# Redesigning a minibinder against a Bacillus group-specific protein

The surface this binder covers, on a group-specific protein from an unclassified Bacillus, is a stretch of β-strands and neighbouring loops, where aromatic side chains lie among histidines, threonines and glutamates. The 93-residue binder faces it mainly with four strands of its own. All structures and binding changes here were computed rather than measured, so they are at best plausible estimates.

Target sequence: MRTNLYFTIPTITDEYSTSTMPYTLKYDYWQPLVNYFIPKADTIEIHCWTEEEQILTELNNFFHGDGKIEENLAIFKGNLNLILEELVANHFSGTDSTFKWFTLNLLQSEILVFHSGHWATEFFVPEANDKEWEQLVRIMPKGKDWLRY

Starting binder: SSFFFFYRFYFKKRKFYLSIFKNGGEIFFLVRFYNTDDNKWYRYFRNFPYRRSREDVEKLVREARALIKRAEDEDLDFDSVIEKIEEVIEEFD

This is the structural model for those sequences.
Amino acid sequence: MRTNLYFTIPTITDEYSTSTMPYTLKYDYWQPLVNYFIPKADTIEIHCWTEEEQILTELNNFFHGDGKIEENLAIFKGNLNLILEELVANHFSGTDSTFKWFTLNLLQSEILVFHSGHWATEFFVPEANDKEWEQLVRIMPKGKDWLRY
Amino acid sequence: SSFFFFYRFYFKKRKFYLSIFKNGGEIFFLVRFYNTDDNKWYRYFRNFPYRRSREDVEKLVREARALIKRAEDEDLDFDSVIEKIEEVIEEFD
Repeated sequence: MRTNLYFTIPTITDEYSTSTMPYTLKYDYWQPLVNYFIPKADTIEIHCWTEEEQILTELNNFFHGDGKIEENLAIFKGNLNLILEELVANHFSGTDSTFKWFTLNLLQSEILVFHSGHWATEFFVPEANDKEWEQLVRIMPKGKDWLRY
Repeated sequence: SSFFFFYRFYFKKRKFYLSIFKNGGEIFFLVRFYNTDDNKWYRYFRNFPYRRSREDVEKLVREARALIKRAEDEDLDFDSVIEKIEEVIEEFD
């Protein structure tokens, strides 16, 4: 049976932070998580807010300036290649150790296979089977909330 | 195909994120907000069967954004904002 998975990481808020962070202040789950779905995808989509100037500049470089802006959200979409795979799997931390991207989507033939939101603290995996769910449970830290529907 | 609409708004100096996205036969609606009384992030999540055109979903997004803006101007409490968003979603159904 295939079910949709929605899950989150326990988070904290710094009084002065504009973004969401895991309560552990670590993203050890990210690399195994994103590497699990990269082979299942042909397209990547990354969002950042336009006030995140360093992230915006970096994404402009990697996507050759093809970003689109909708309501202060910059949207970059392109075919996966080894360069983008390296970027997203290994270079996700900013200079202050925060996660770089508000949204990261992996798609196969224009169908979503993996969604990461709110700087990698909120996730959606459509039509997951039991094997995929079991793998995600092993990857993700304890204390997360799961919805299967 | 999949598509995503995101909107960030401020209500009583709190930050809220509205996400509406479609994948397969479903539309997903998510509001995420920070509660300063207990210093935690909370979420409100609903999903619906997708029977509408992309134009209908774009109209829903515009109506929800307009409603949120009006709620900011009227200084409504959080529960009232959630109820008004649910009314917009119910019109979509």

## Round 1: R8Q

The replacement R8Q lowered computed binding. In the binder's first strand, Arg8 had rested against target Trp49 and formed a salt bridge with target Glu51. Neutral glutamine cannot supply that charge, a possible reason why the variant could not be placed reliably.

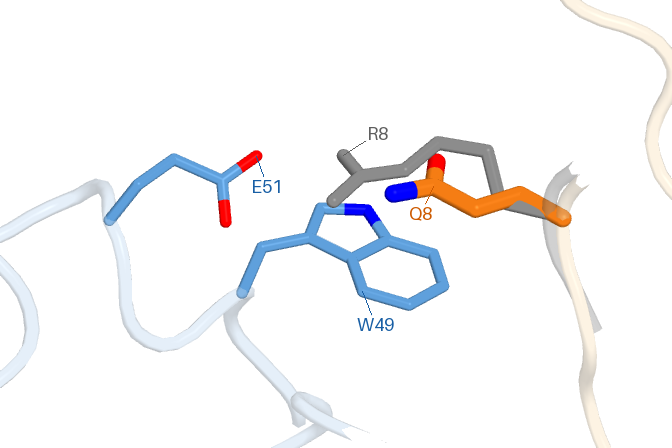
R8Q overlaid on the earlier pose near target Trp49 and Glu51, with the old side chain gray, the new one orange and target residues blue. Dashes in these pictures mark polar contacts in a single prediction; the description keeps to bonds found in a majority of the models.

## Round 2: F6E

With F6E, computed binding went up. Binder Phe6, also in the first strand, had touched target His47, Leu73, Phe102, Thr103 and His115. Glutamate stayed against Phe102 and Thr103 and hydrogen-bonded to His47 and Thr103, apparently satisfying polar groups that a phenyl ring could only cover. This became the best design so far.

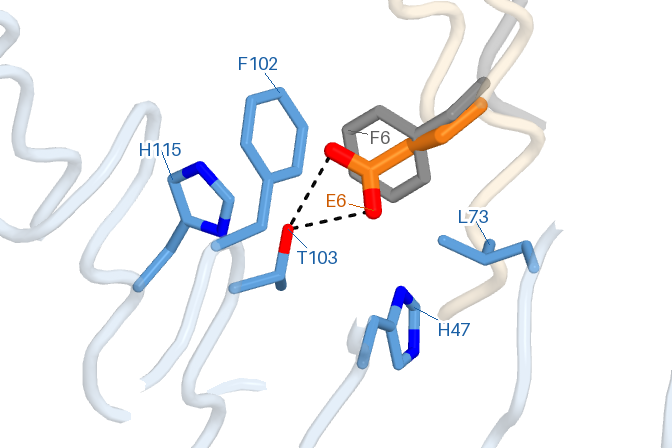
F6E among target His47, Leu73, Phe102, Thr103 and His115.

## Round 3: R43Y

R43Y left computed binding about level. Binder Arg43, in the fourth strand, had formed a salt bridge with target Glu122, whereas tyrosine only grazed target Tyr6 and Asp145. The bridge seemed dispensable in this design, but arginine stayed.

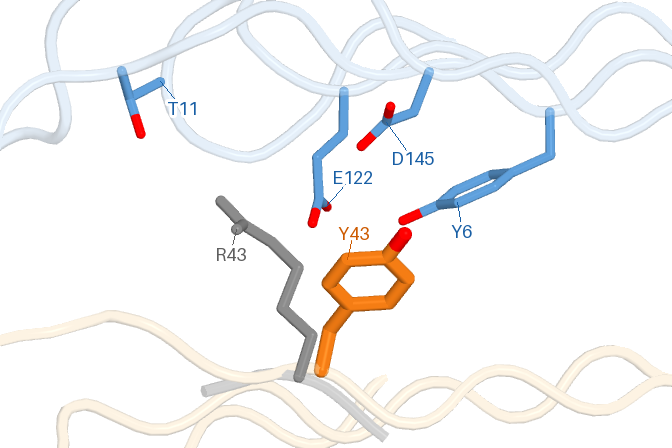
R43Y with target Tyr6, Glu122 and Asp145.

## Round 4: R8W and E26I

Pairing R8W with E26I sent computed binding sharply down. The replacements removed the binder's charge facing target Glu51 and the third-strand glutamate that had hydrogen-bonded to target Asn4. No dependable pose emerged, and either change could have been responsible.

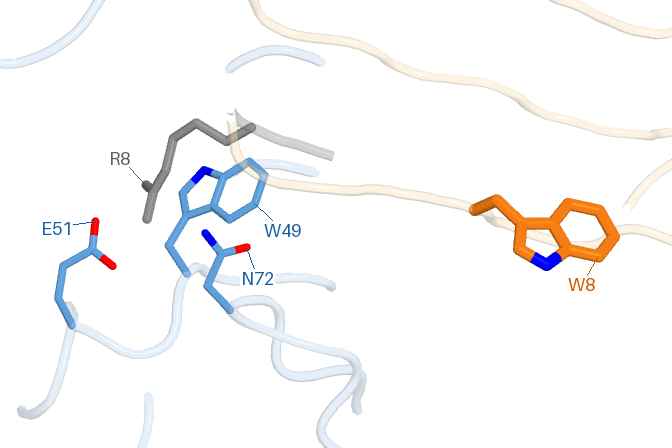
R8W overlaid on the earlier pose near target Trp49, Glu51 and Asn72.

## Round 5: F4M and N39Q

Computed binding rose with F4M and N39Q together. Binder Phe4, in the first strand, had touched target His47, Asn105, Leu112 and His115; flexible methionine kept to the histidines. Binder position 39, in the fourth strand, had no lasting target contact before or after. Elsewhere, binder Lys15 and Tyr17 gained hydrogen bonds to the target's Ser17 backbone and Thr18, respectively. Neither replacement was tested alone, and both were carried forward.

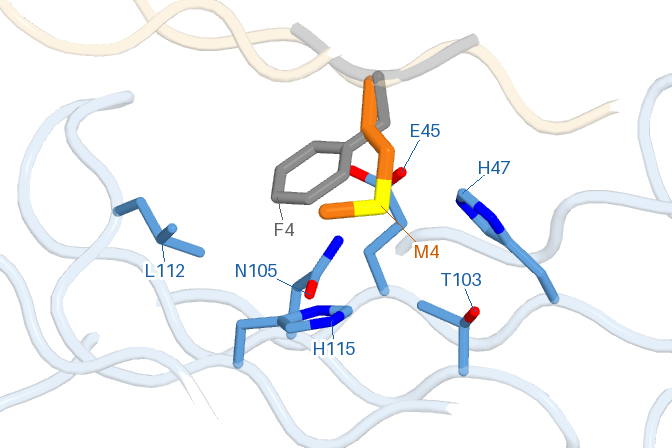
F4M beside target His47, Asn105, Leu112 and His115.

## Round 6: E6D

E6D brought computed binding down. The binder's aspartate still hydrogen-bonded to target His47 and Thr103, but the bonds gained in round 5 disappeared. Being one carbon shorter, it may have reached its partners only by shifting the binder. Glu6 stayed.

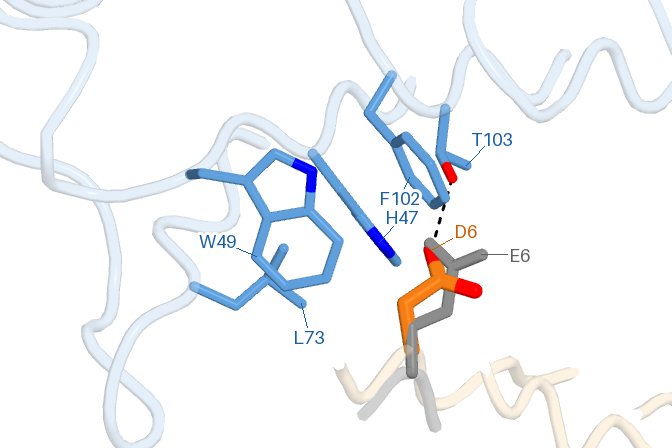
E6D with target His47, Leu73, Phe102 and Thr103.

## Round 7: S2V

After S2V, computed binding fell steeply. Ser2, in the binder's opening loop, had hydrogen-bonded to the backbone of target Leu112 and paired backbone to backbone with target Glu110. Valine touched target Leu107, Ile111 and Leu112 but made neither bond. It has no hydroxyl, and its branching may have hindered the backbone pairing.

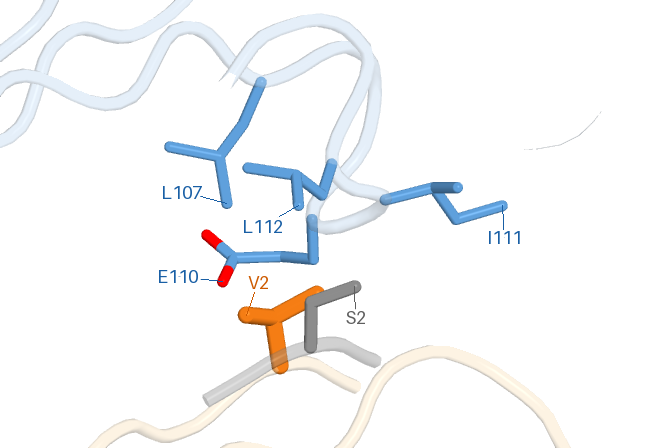
S2V beside target Leu107, Glu110, Ile111 and Leu112.

## Round 8: R8K

R8K made little difference to computed binding. The binder's lysine preserved the contact with target Trp49 and the salt bridge to Glu51, and also touched Asn72. A long, positive side chain of either kind seemed sufficient. Arg8 was retained.

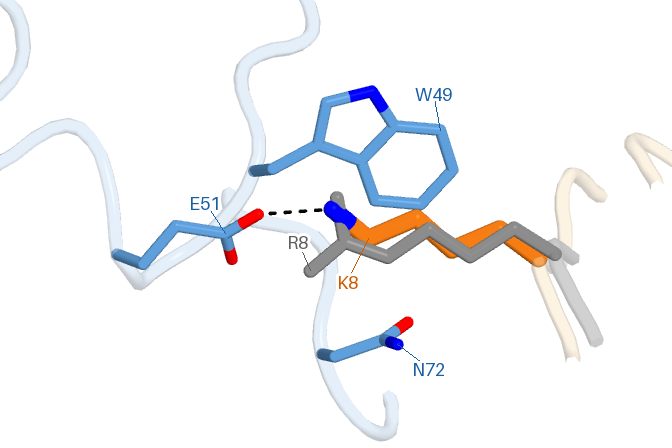
R8K with target Trp49, Glu51 and Asn72.

## Round 9: N23R

A large drop in computed binding followed N23R. Binder Asn23, in the second strand, had hydrogen-bonded to the backbone of target Leu112 and rested against Pro126. Arginine may have been too long for this spot, though the variant's placement was too uncertain to tell.

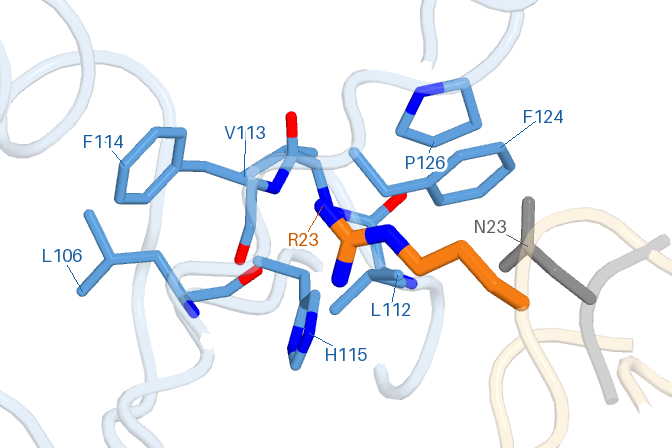
N23R overlaid on the earlier pose near target Leu112, Phe124 and Pro126.

## Round 10: M4L and R8K

Combining M4L with R8K drove computed binding far down. Binder Lys8 still paired with target Glu51, while Leu4 touched target His47 but lost His115. Since R8K alone had been harmless, leucine was the likelier cause, perhaps because its branched chain lacked methionine's reach.

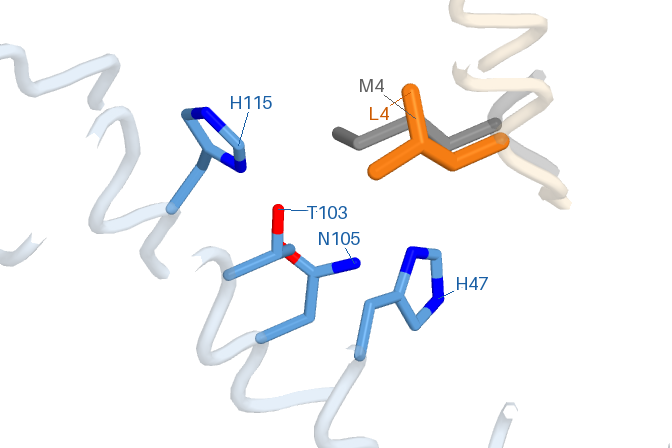
M4L near target His47, Thr103, Asn105 and His115.

## Round 11: Y7R and Y17L

With Y7R and Y17L, computed binding went down heavily, and no trustworthy pose remained. Binder Tyr7, in the first strand, had only brushed target Trp49. Binder Tyr17, in the second, had nestled against target Trp49, Phe102 and His118 and hydrogen-bonded to Thr18. Losing that ring was a plausible cause, but the two effects could not be separated.

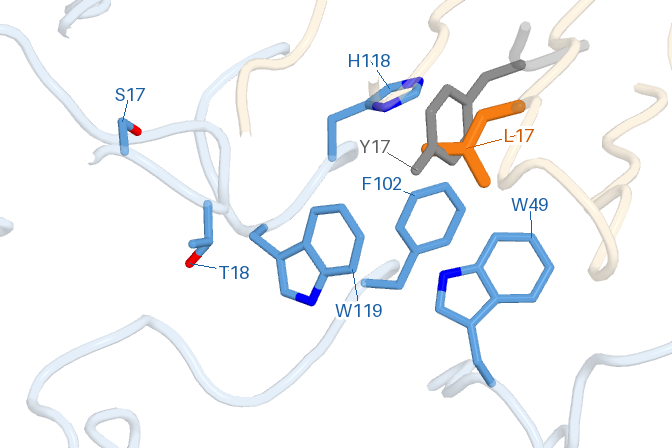
Y17L among target Thr18, Trp49, Phe102 and His118.

## Round 12: R43Y

R43Y, now made on the design carrying Met4 and Gln39, reduced computed binding. Binder Arg43 had contacted target Thr8 as well as bridging to Glu122; tyrosine merely skimmed these and target Tyr6. Binder Tyr34 and Thr36 also lost touch with target Glu15. Set beside round 3, this suggested that a replacement's cost depends on the surrounding design.

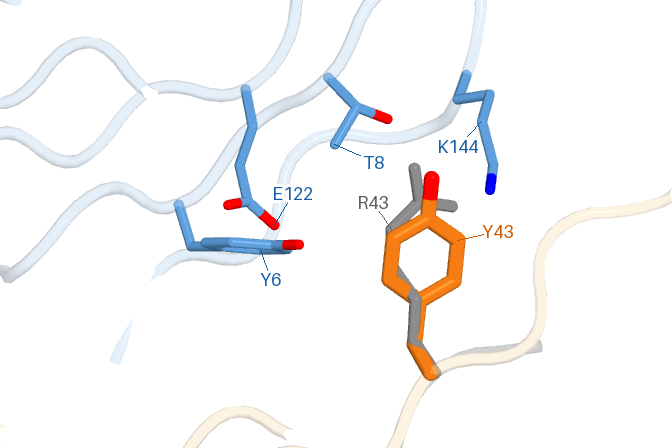
R43Y with target Tyr6, Thr8 and Glu122.

## Round 13: R8L

Computed binding declined with R8L. The binder's leucine still lay against target Trp49 but could not form the salt bridge to Glu51. Together with the glutamine and lysine results, this pointed to positive charge as the useful feature.

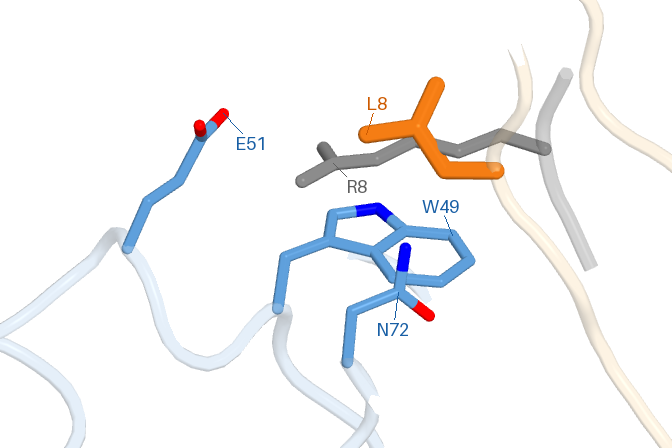
R8L with target Trp49, Glu51 and Asn72.

## Round 14: S2Q and Y7K

S2Q and Y7K together cut computed binding severely. Binder Gln2 touched target Leu112 but lost serine's hydrogen bonds to the backbone of Glu110 and Leu112. Binder Lys7 gained a salt bridge with target Glu71, which did not rescue the pair. The lost bonds recalled S2V, although neither replacement was isolated.

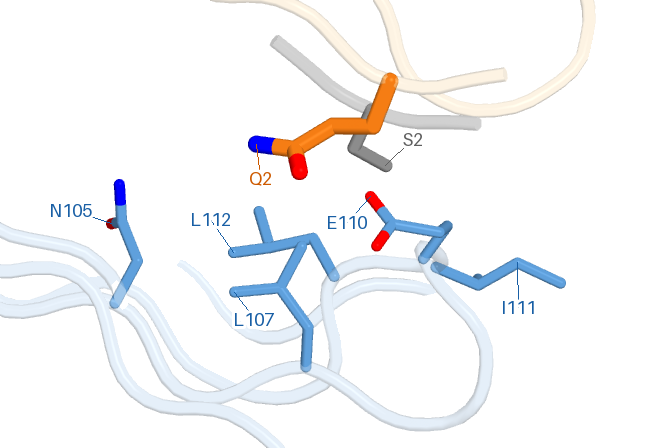
S2Q beside target Glu110, Ile111 and Leu112.

## Round 15: S1Y

Under S1Y, computed binding went down. At the binder's tip, serine and tyrosine alike had only glancing contact with target Glu110 and Ile111. Farther away, binder Asn23 lost target Pro126 and binder Thr36 lost target Glu15. The local contacts did not explain the decline.

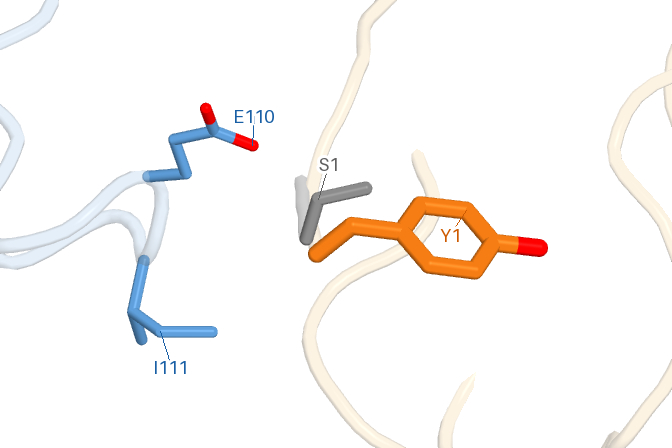
S1Y near target Glu110 and Ile111.

## Round 16: Y7L and Y34A

The pair Y7L and Y34A weakened computed binding. Binder position 7 remained peripheral. In the binder's third strand, Tyr34 had covered target Thr13 and Glu15, which alanine did not reach, and binder Trp41 lost its hydrogen bond to Thr13. Uncovering this loop may have been costly, though Y7L could have contributed.

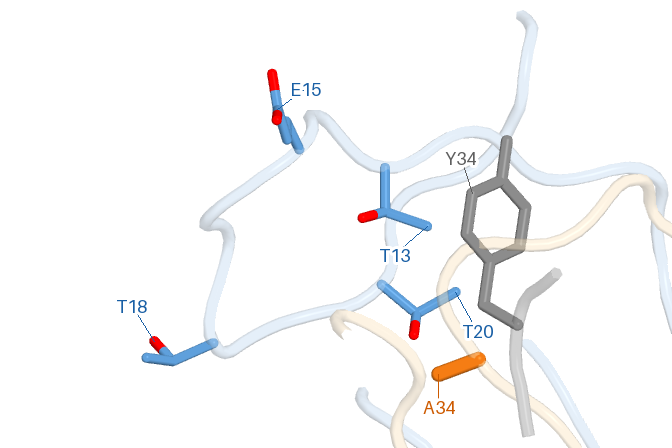
Y34A near target Thr13, Glu15 and Thr20.

## Round 17: S2F

S2F raised computed binding. The binder's phenylalanine gave up serine's hydrogen bond to target Leu112 but, unlike valine and glutamine, kept the backbone pairing with target Glu110. Its ring lay against target Asn105, Leu107 and Leu112, and covering this largely nonpolar patch probably outweighed the lost bond. Phe2 joined the best design so far.

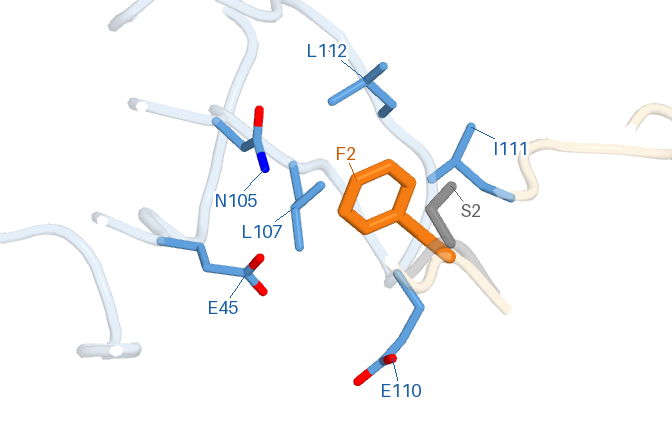
S2F among target Asn105, Leu107, Glu110 and Leu112.

## Round 18: E86K

With E86K, computed binding went up. Binder position 86, in the second helix, had no persistent target contact as either residue, and binder Trp41 lost its hydrogen bond to target Thr13. The contacts did not account for the gain, although reversing a charge could favor approach to an acidic target. Lys86 was kept.

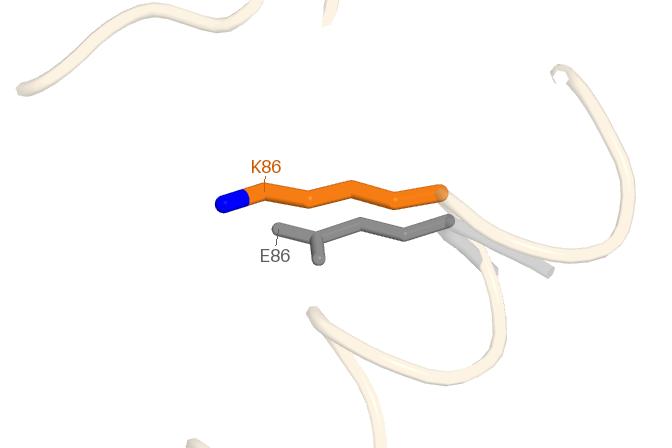
E86K, with no target residue close enough to be drawn.

## The final design

The best design overall carried S2F, F4M, F6E, N39Q and E86K. Its computed binding was far above that of the start, and its interface was predicted with confidence.

Final binder: SFFMFEYRFYFKKRKFYLSIFKNGGEIFFLVRFYNTDDQKWYRYFRNFPYRRSREDVEKLVREARALIKRAEDEDLDFDSVIEKIKEVIEEFD

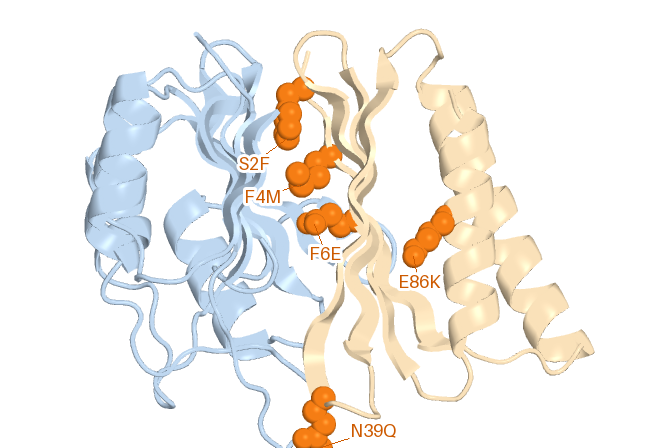
The final complex, with the target pale blue, the binder pale orange and side chains that differ from the start as orange spheres.

## What this target wants from a binder

The predictions favored a particular sequence of side chains along the binder's opening loop and first strand. Position 2 did best with an aromatic ring over target Leu107 and Leu112 and its backbone paired to Glu110. Position 4 suited methionine, reaching target His47 and His115. Position 6 suited glutamate, hydrogen-bonded to target His47 and Thr103. Position 8 called for a long, positive side chain across target Trp49 to Glu51.

Elsewhere, they favored keeping binder Asn23 by the backbone of target Leu112 and, depending on context, binder Arg43 by target Glu122. Paired replacements gave weaker support for binder Tyr17 against target Trp49, Phe102 and His118, and binder Tyr34 over target Thr13. The binder's Phe21, Phe28 and Phe45 covered target Phe124, and its Arg32 and Arg65 paired with target Glu122 and Glu71, but these went untested. Away from the interface, binder Lys86 was favored for uncertain reasons.

The predictions argued against tyrosine at binder position 1, valine at 2, aspartate at 6, uncharged residues at 8, arginine at 23 and probably leucine at 4.